Client: My target is the small nuclear ribonucleoprotein Sm D2: MDNPAELLNKDKSTLTDVELQKLEEYEFSHGPLSLLQRAVQNHTQVLISCRNNKKLLARVKAFDRHSNMVLENVKEMWTEKTKTASGKPGKTVTKDRFISKMFLRGDTVILVVSA

My starting nanobody is: QVQLVESGGGLVQAGGSLRLSCAASGRISSGHVMGWYRQAPGKQRELVAAILSEDDMWYGDFVKGRFTISRGNAKNTVYLQMNSLSVEDTAVYYCAALSALIITGGKPTAKPYSYWGQGTQVTVSS

Predicted complex (target, then binder):
């Protein structure tokens, strides 16, 4: 198989381990995950929105085809609502913290934005 | 055709404030993440702030509460309110509509292209 794009047309259950590796390499260069590949190669930051209401600004060190990521120099941001003495919802405040290195599960990822 | 036009830059004394505006035309929708970036001479472009919605905002580390990004009612205008400016904030500020990877039901898709404005100079004098 001298053209990895031909593997896109096959049922993945029929591919050998070697063919799966070649398909993955092609998809990282030409598919939607190419944003992550470029971020790793260029040492650039990305913006991430997560299902747990967290926002991340981070450098991507590594990723896989399931969008699991190893992140470095992470600014984690979120909002909380304060409570008033009457129990009514108060103002929204923004919180953040720094995380030097973390693993992010792909199933928590909603959106990744290229910087 | 997408076009982004920045305004509101200029010269300001340290400690002062500026408000930058970015007007988007073309097919920019409320689903695009809009951002402000800056670049000083000899430095890499860096994130100042980005916004998808009032509940989805990002700020660069150096902002430290001094800047606020917002979107106008029509969603095609983005603002950056900059307070407590210092000489370190001197740079060309760029508006952008950002490329994105979107994961829905575990399936990744992409908005493959970013669009950038021409930039507006912000100069902070001591």
């Amino acid at each position: 198989m001298d053209n990895p794009a031909e593997l896109l047309n096959k049922d993945k259950s029929t591919l050998t381990d070697v063919e799966l590796q070649k398909l993955e390499e092609y998809e990282f260069s030409h598919g939607p995950l190419s944003l992550l590949q470029r971020a790793v190669q260029n040492h650039t930051q990305v913006l991430i929105s997560c299902r747990n209401n967290k926002k991340l600004l981070a450098r991507v060190k590594a990723f896989d085809r399931h969008s699991n990521m190893v992140l470095e120099n992470v600014k984690e941001m979120w909002t909380e609502k304060t409570k008033t003495a009457s129990g009514k919802p108060g103002k929204t405040v923004t919180k953040d913290r720094f995380i030097s290195k973390m693993f992010l599960r792909g199933d928590t990822v909603i959106l990744v934005v290229s910087a | 055709q997408v076009q982004l036009v920045e305004s509101g830059g200029g010269l300001v004394q340290a400690g002062g404030s500026l408000r930058l505006s970015c007007a988007a035309s073309g097919r920019i929708s409320s689903g695009h993440v809009m951002g402000w970036y800056r670049q000083a001479p000899g430095k890499q472009r860096e994130l100042v702030a980005a916004i998808l919605s009032e509940d989805d905002m990002w700020y660069g580390d150096f902002v430290k509460g001094r800047f606020t990004i917002s979107r106008g009612n029509a969603k095609n205008t983005v603002y950056l309110q900059m307070n407590s400016l210092s000489v370190e904030d001197t740079a060309v500020y760029y508006c952008a509509a950002l490329s994105a990877l979107i994961i829905t039901g575990g399936k990744p898709t992409a908005k493959p292209y970013s669009y950038w404005g021409q930039g507006t100079q912000v100069t902070v004098s001591s």

How does it sit?

Consultant: The structures and binding effects here are all predictions, so experiments might show something different. Numbering runs sequentially along each chain. CDR3 residues S99, L101 and I103 pair backbone to backbone with target S114, V112 and I110. In CDR2, W58 lies across target L47, I48, S49, K55 and M77, while D56 forms a salt bridge with target K55.

Client: Does the first trial, S99G with I102R, reduce binding?

Consultant: No, it increases predicted binding, and both mutations carry forward. Glycine keeps the backbone hydrogen bond to target S114, and arginine rests against target L111 as isoleucine does, presumably using its hydrocarbon stem. These unchanged contacts don't explain the gain.

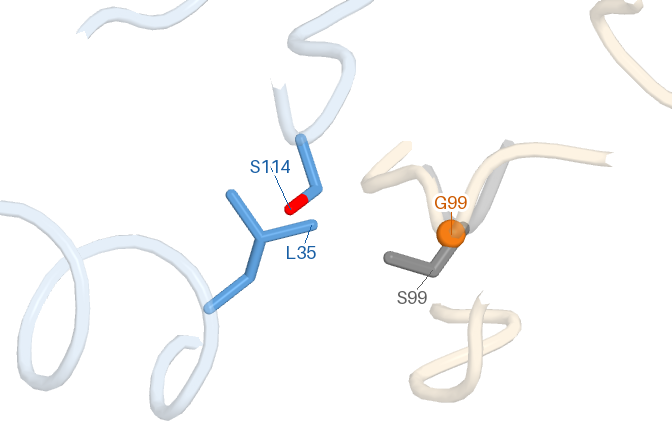
S99G beside target L35 and S114, with the old side chain gray, the new one orange and target residues blue. These views use one predicted model apiece and draw its polar contacts as dashes; some don't hold up in repeat predictions, and the text doesn't count them.

Client: Is L52K in CDR2 with S114G in CDR3 better, worse or a tie?

Consultant: Far worse than the best design so far, by prediction. Binder L52 and S114 only graze target L111 and S114, respectively, and the variant has no reliable placement. A charge near a hydrophobic patch or a looser loop could be responsible.

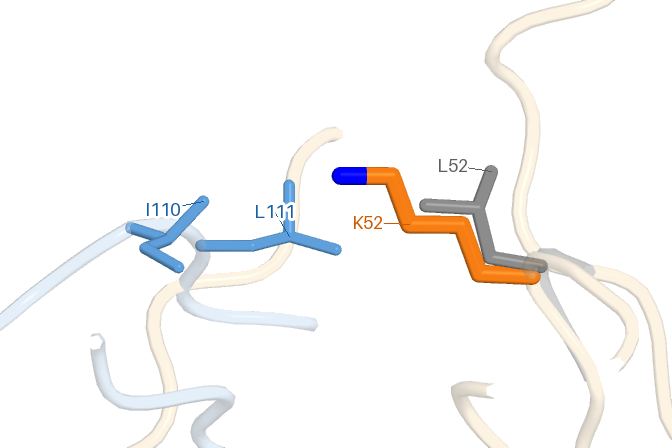
L52K overlaid on the earlier design's pose, near target I110 and L111.

Client: Do P108R and S114N, both in CDR3, make it stickier?

Consultant: No, it is modelled as about equally sticky. Arginine keeps proline's contacts with target P32 and L33 and adds a hydrogen bond to the target R65 backbone, but binder L101 loses target L33. Asparagine, like serine, only brushes target S114. Neither mutation stays.

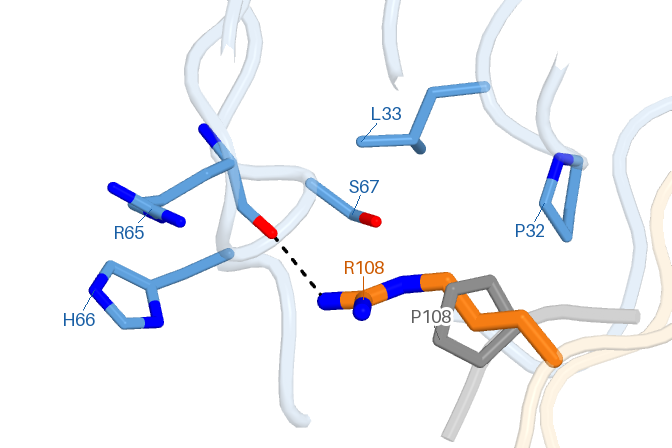
P108R among target P32, L33, R65, H66 and S67.

Client: How does D55E in CDR2 with L98Y in CDR3 compare with the best design so far?

Consultant: It is expected to bind far more weakly. Beforehand, the binder's D55 backbone bonds to target K55, and L98 leans on target V113. The variant's position is uncertain, so crowding by the tyrosine ring is only one possible cause.

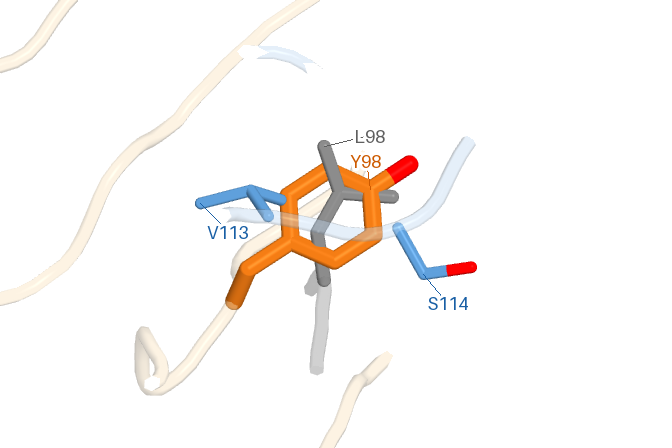
L98Y beside target V113 and S114.

Client: Does L98M with P108I reduce binding?

Consultant: No, computed binding increases, and both carry forward. Where leucine meets only target V113, methionine also reaches target L47, S114 and A115, perhaps because it is longer and flexible. Isoleucine keeps proline's contacts with target P32 and L33. Elsewhere, binder W58 gains target L57, and binder I103 and S114 gain hydrogen bonds to target R51 and the target S114 backbone, respectively. This trial cannot divide the credit.

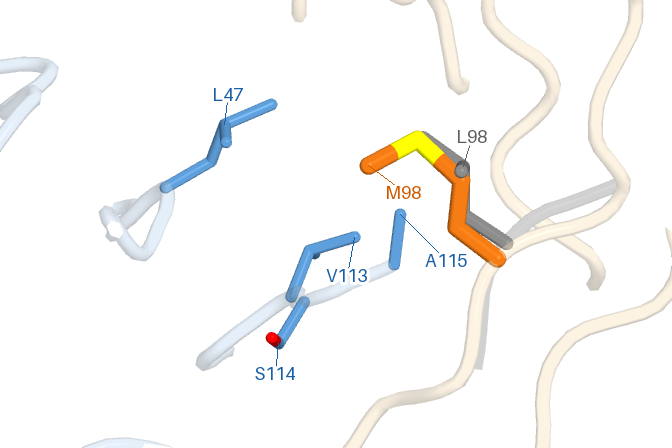
L98M with target L47, V113, S114 and A115.

Client: How would you tag P112A in CDR3: better, worse or tie?

Consultant: A predicted tie, so proline stays. Both residues hydrogen-bond to target R38 through their backbone, which probably makes the ring dispensable.

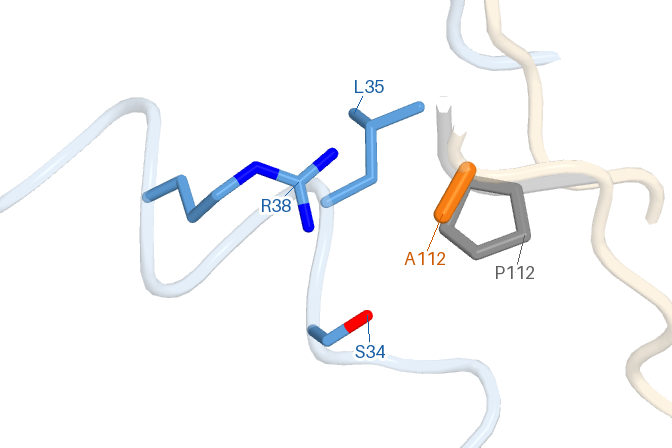
P112A near target S34, L35 and R38.

Client: Does M98L with S114N make the binder stickier?

Consultant: No, far less sticky in the prediction. Leucine retreats to target V113 alone, and asparagine gives up serine's bond to the target S114 backbone and its contact with target A115. Binder L47, W58 and W116 lose contacts too. The two positions seem to hold the target's C-terminal end together, though their effects aren't separated here.

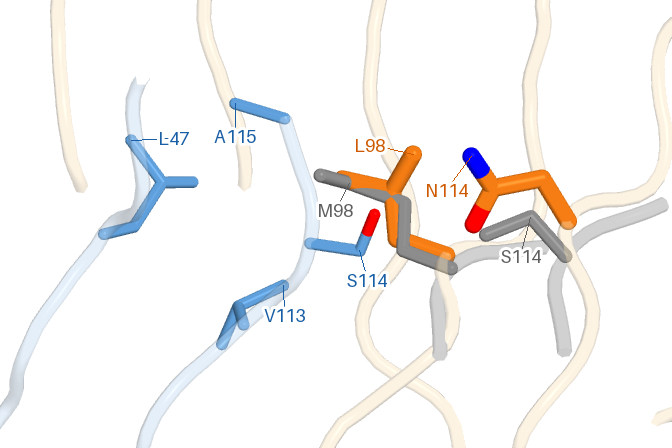
M98L and S114N beside target L47, V113, S114 and A115.

Client: Describe how G99L with R102I binds, compared with the best design so far.

Consultant: Predicted binding is far weaker. Binder G99 pairs with the target S114 backbone and R102 touches target L111, but the variant yields no dependable structure for comparison. Isoleucine fits in the starting design, so leucine's bulk is a suspect, although losing arginine may also matter.

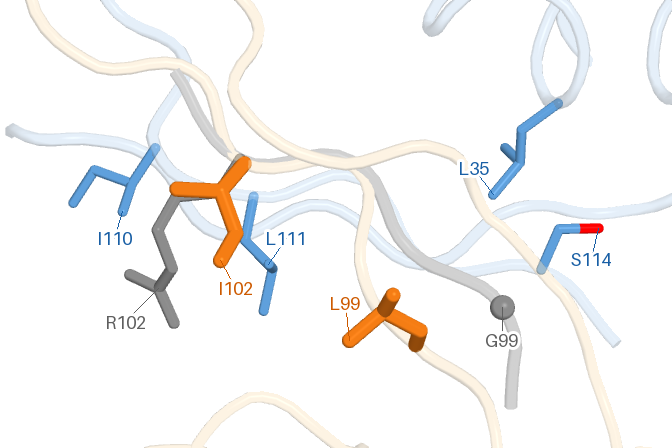
G99L and R102I overlaid on the earlier design's pose, with target L35, I110, L111 and S114.

Client: Does G99N with I103L reduce binding?

Consultant: No, modelled binding holds. Asparagine loses the backbone bond to target S114 and only skims target V113. Leucine keeps isoleucine's contact with target V109 and backbone pairing with target I110, trading the target R51 bond for contact with target S67. Gains and losses may cancel, and neither mutation is kept.

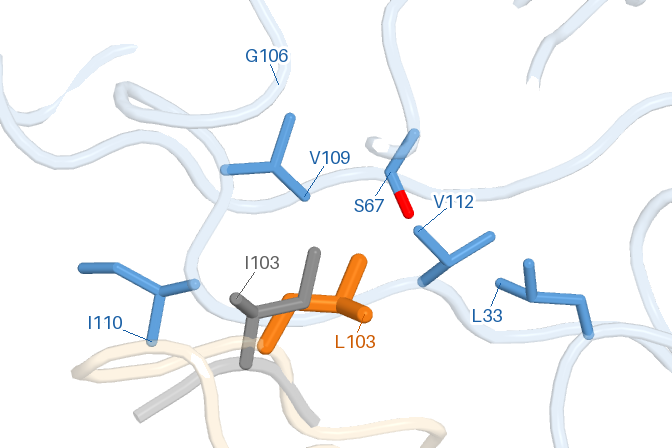
I103L among target L33, S67, V109 and I110.

Client: Better, worse or tie for W58V with I103K?

Consultant: A computed tie, and neither is adopted. Valine touches only target M77, giving up tryptophan's broad packing and its bonds to the target I48 and L56 backbones. Lysine keeps target V109 and I110, loses target R51, meets target S67 and bonds to the target H66 and G106 backbones. Those bonds may offset the missing ring, so the tie doesn't show that tryptophan is expendable.

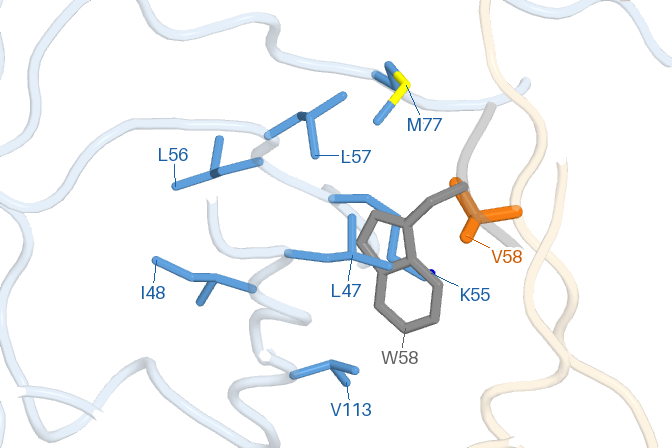
W58V facing target L47, I48, K55, L56, L57 and M77.

Client: Does M98Y alone make it stickier?

Consultant: No, it is predicted to be far less sticky. Tyrosine retains target V113 and A115 but misses target L47 and S114. Binder S114 loses its hold on the target's end, and binder W58 loses target L57. A rigid ring apparently cannot settle where methionine does, which also fits the earlier L98Y variant.

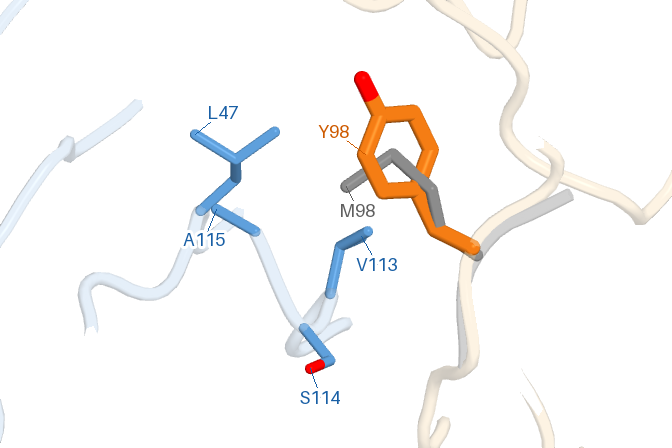
M98Y with target L47, V113, S114 and A115.

Client: How does T104S with I108R, both in CDR3, compare?

Consultant: It is expected to bind about as well as the best design so far, which stays. Serine, like threonine, hardly meets target R51. Arginine preserves contact with target P32 and L33 and bonds to the target R65 backbone, while binder A100 loses target V113.

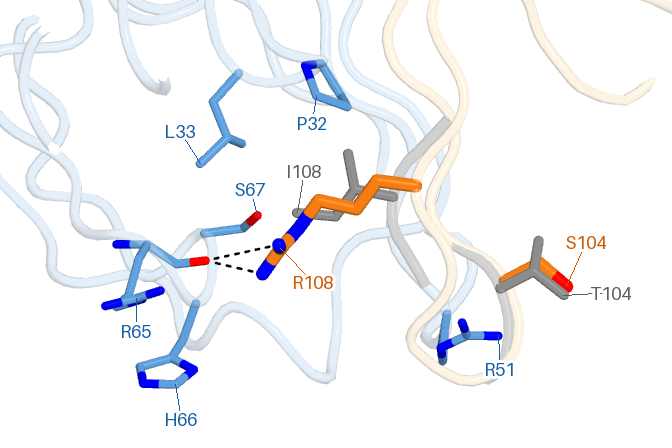
I108R and T104S near target P32, L33, R51 and R65.

Client: Does I108R by itself reduce binding?

Consultant: No, predicted binding holds, and isoleucine stays. Arginine again covers target P32 and L33, now bonding to target S67 as well as the R65 backbone, and binder A100 again loses target V113. The added bonds may do little more than replace bonds to water.

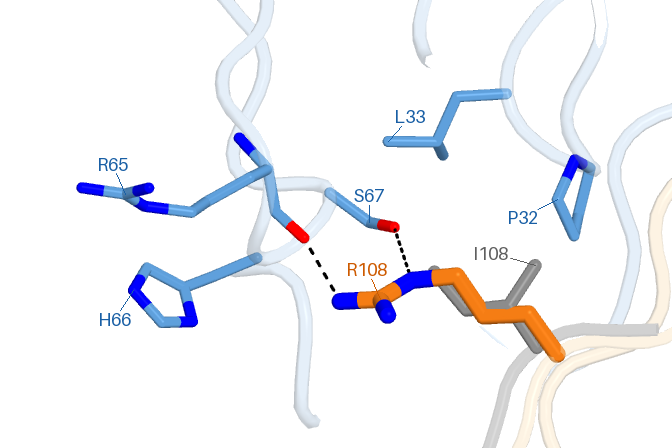
I108R among target P32, L33, R65, H66 and S67.

Client: Which tag fits K107R with S114N in CDR3: better, worse or tie?

Consultant: Worse, as modelled. Neither lysine nor arginine at binder 107 makes lasting contact. Asparagine loses serine's bond to the target S114 backbone and only grazes target A115, while binder L47, W58 and M98 shed contacts. S114N is the likelier cause, and it may be tolerated in the earlier P108R variant because serine has no such bond to lose there.

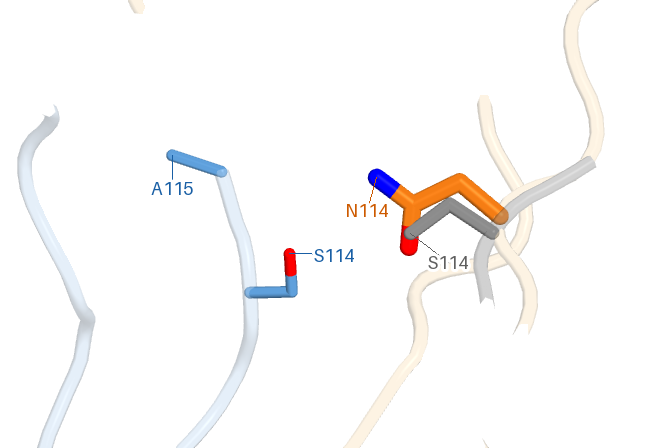
Binder S114N beside target S114 and A115.

Client: Does G99S make the binder stickier?

Consultant: Yes, stickier by prediction, and it is kept. Serine retains glycine's backbone pairing with target S114 and adds a side-chain hydrogen bond to that same backbone, which plausibly explains the gain. This hints that I102R drives the first trial's improvement, though the surrounding sequence differs.

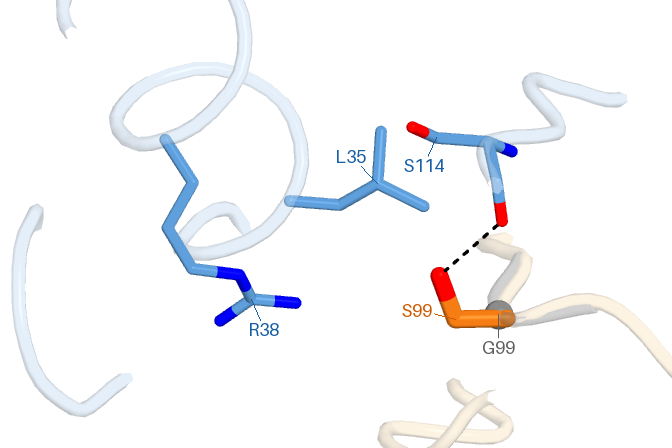
G99S near target L35, R38 and S114.

Client: Which design ranks best overall?

Consultant: The one carrying L98M, I102R and P108I, with serine at binder 99 as in the start. It is predicted to bind far better than the starting design, with a confidently modelled interface: QVQLVESGGGLVQAGGSLRLSCAASGRISSGHVMGWYRQAPGKQRELVAAILSEDDMWYGDFVKGRFTISRGNAKNTVYLQMNSLSVEDTAVYYCAAMSALRITGGKITAKPYSYWGQGTQVTVSS

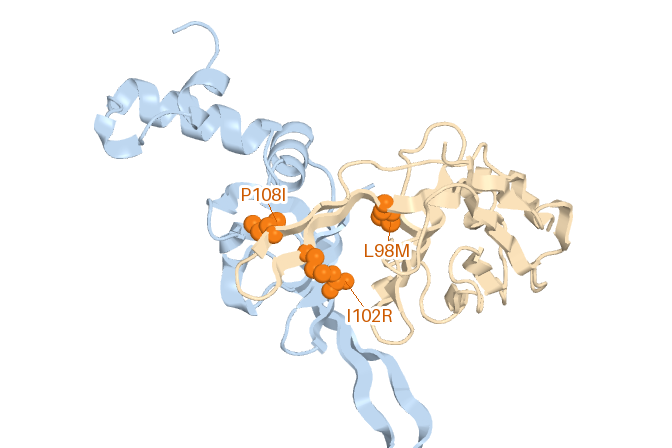
The final complex, with the target pale blue, the binder pale orange and side chains that differ from the start as orange spheres.

Client: What does this target want from a binder?

Consultant: The predictions favor a CDR3 that pairs its backbone with target I110 to S114 and covers the nearby hydrophobic side chains. On the binder, they favor flexible methionine at 98 and small, hydrogen-bonding serines at 99 and probably 114. Binder L101 and I103 supply hydrophobic packing, and arginine appears to suit 102. In CDR2, W58 and D56 provide an aromatic face and a salt bridge, though neither is tested alone.

Binder 108 accepts proline, isoleucine or arginine, and 112 accepts alanine. The predictions argue most directly against tyrosine at binder 98. Paired mutations also counsel caution with leucine at 98 or 99, lysine at 52, and glycine or asparagine at 114.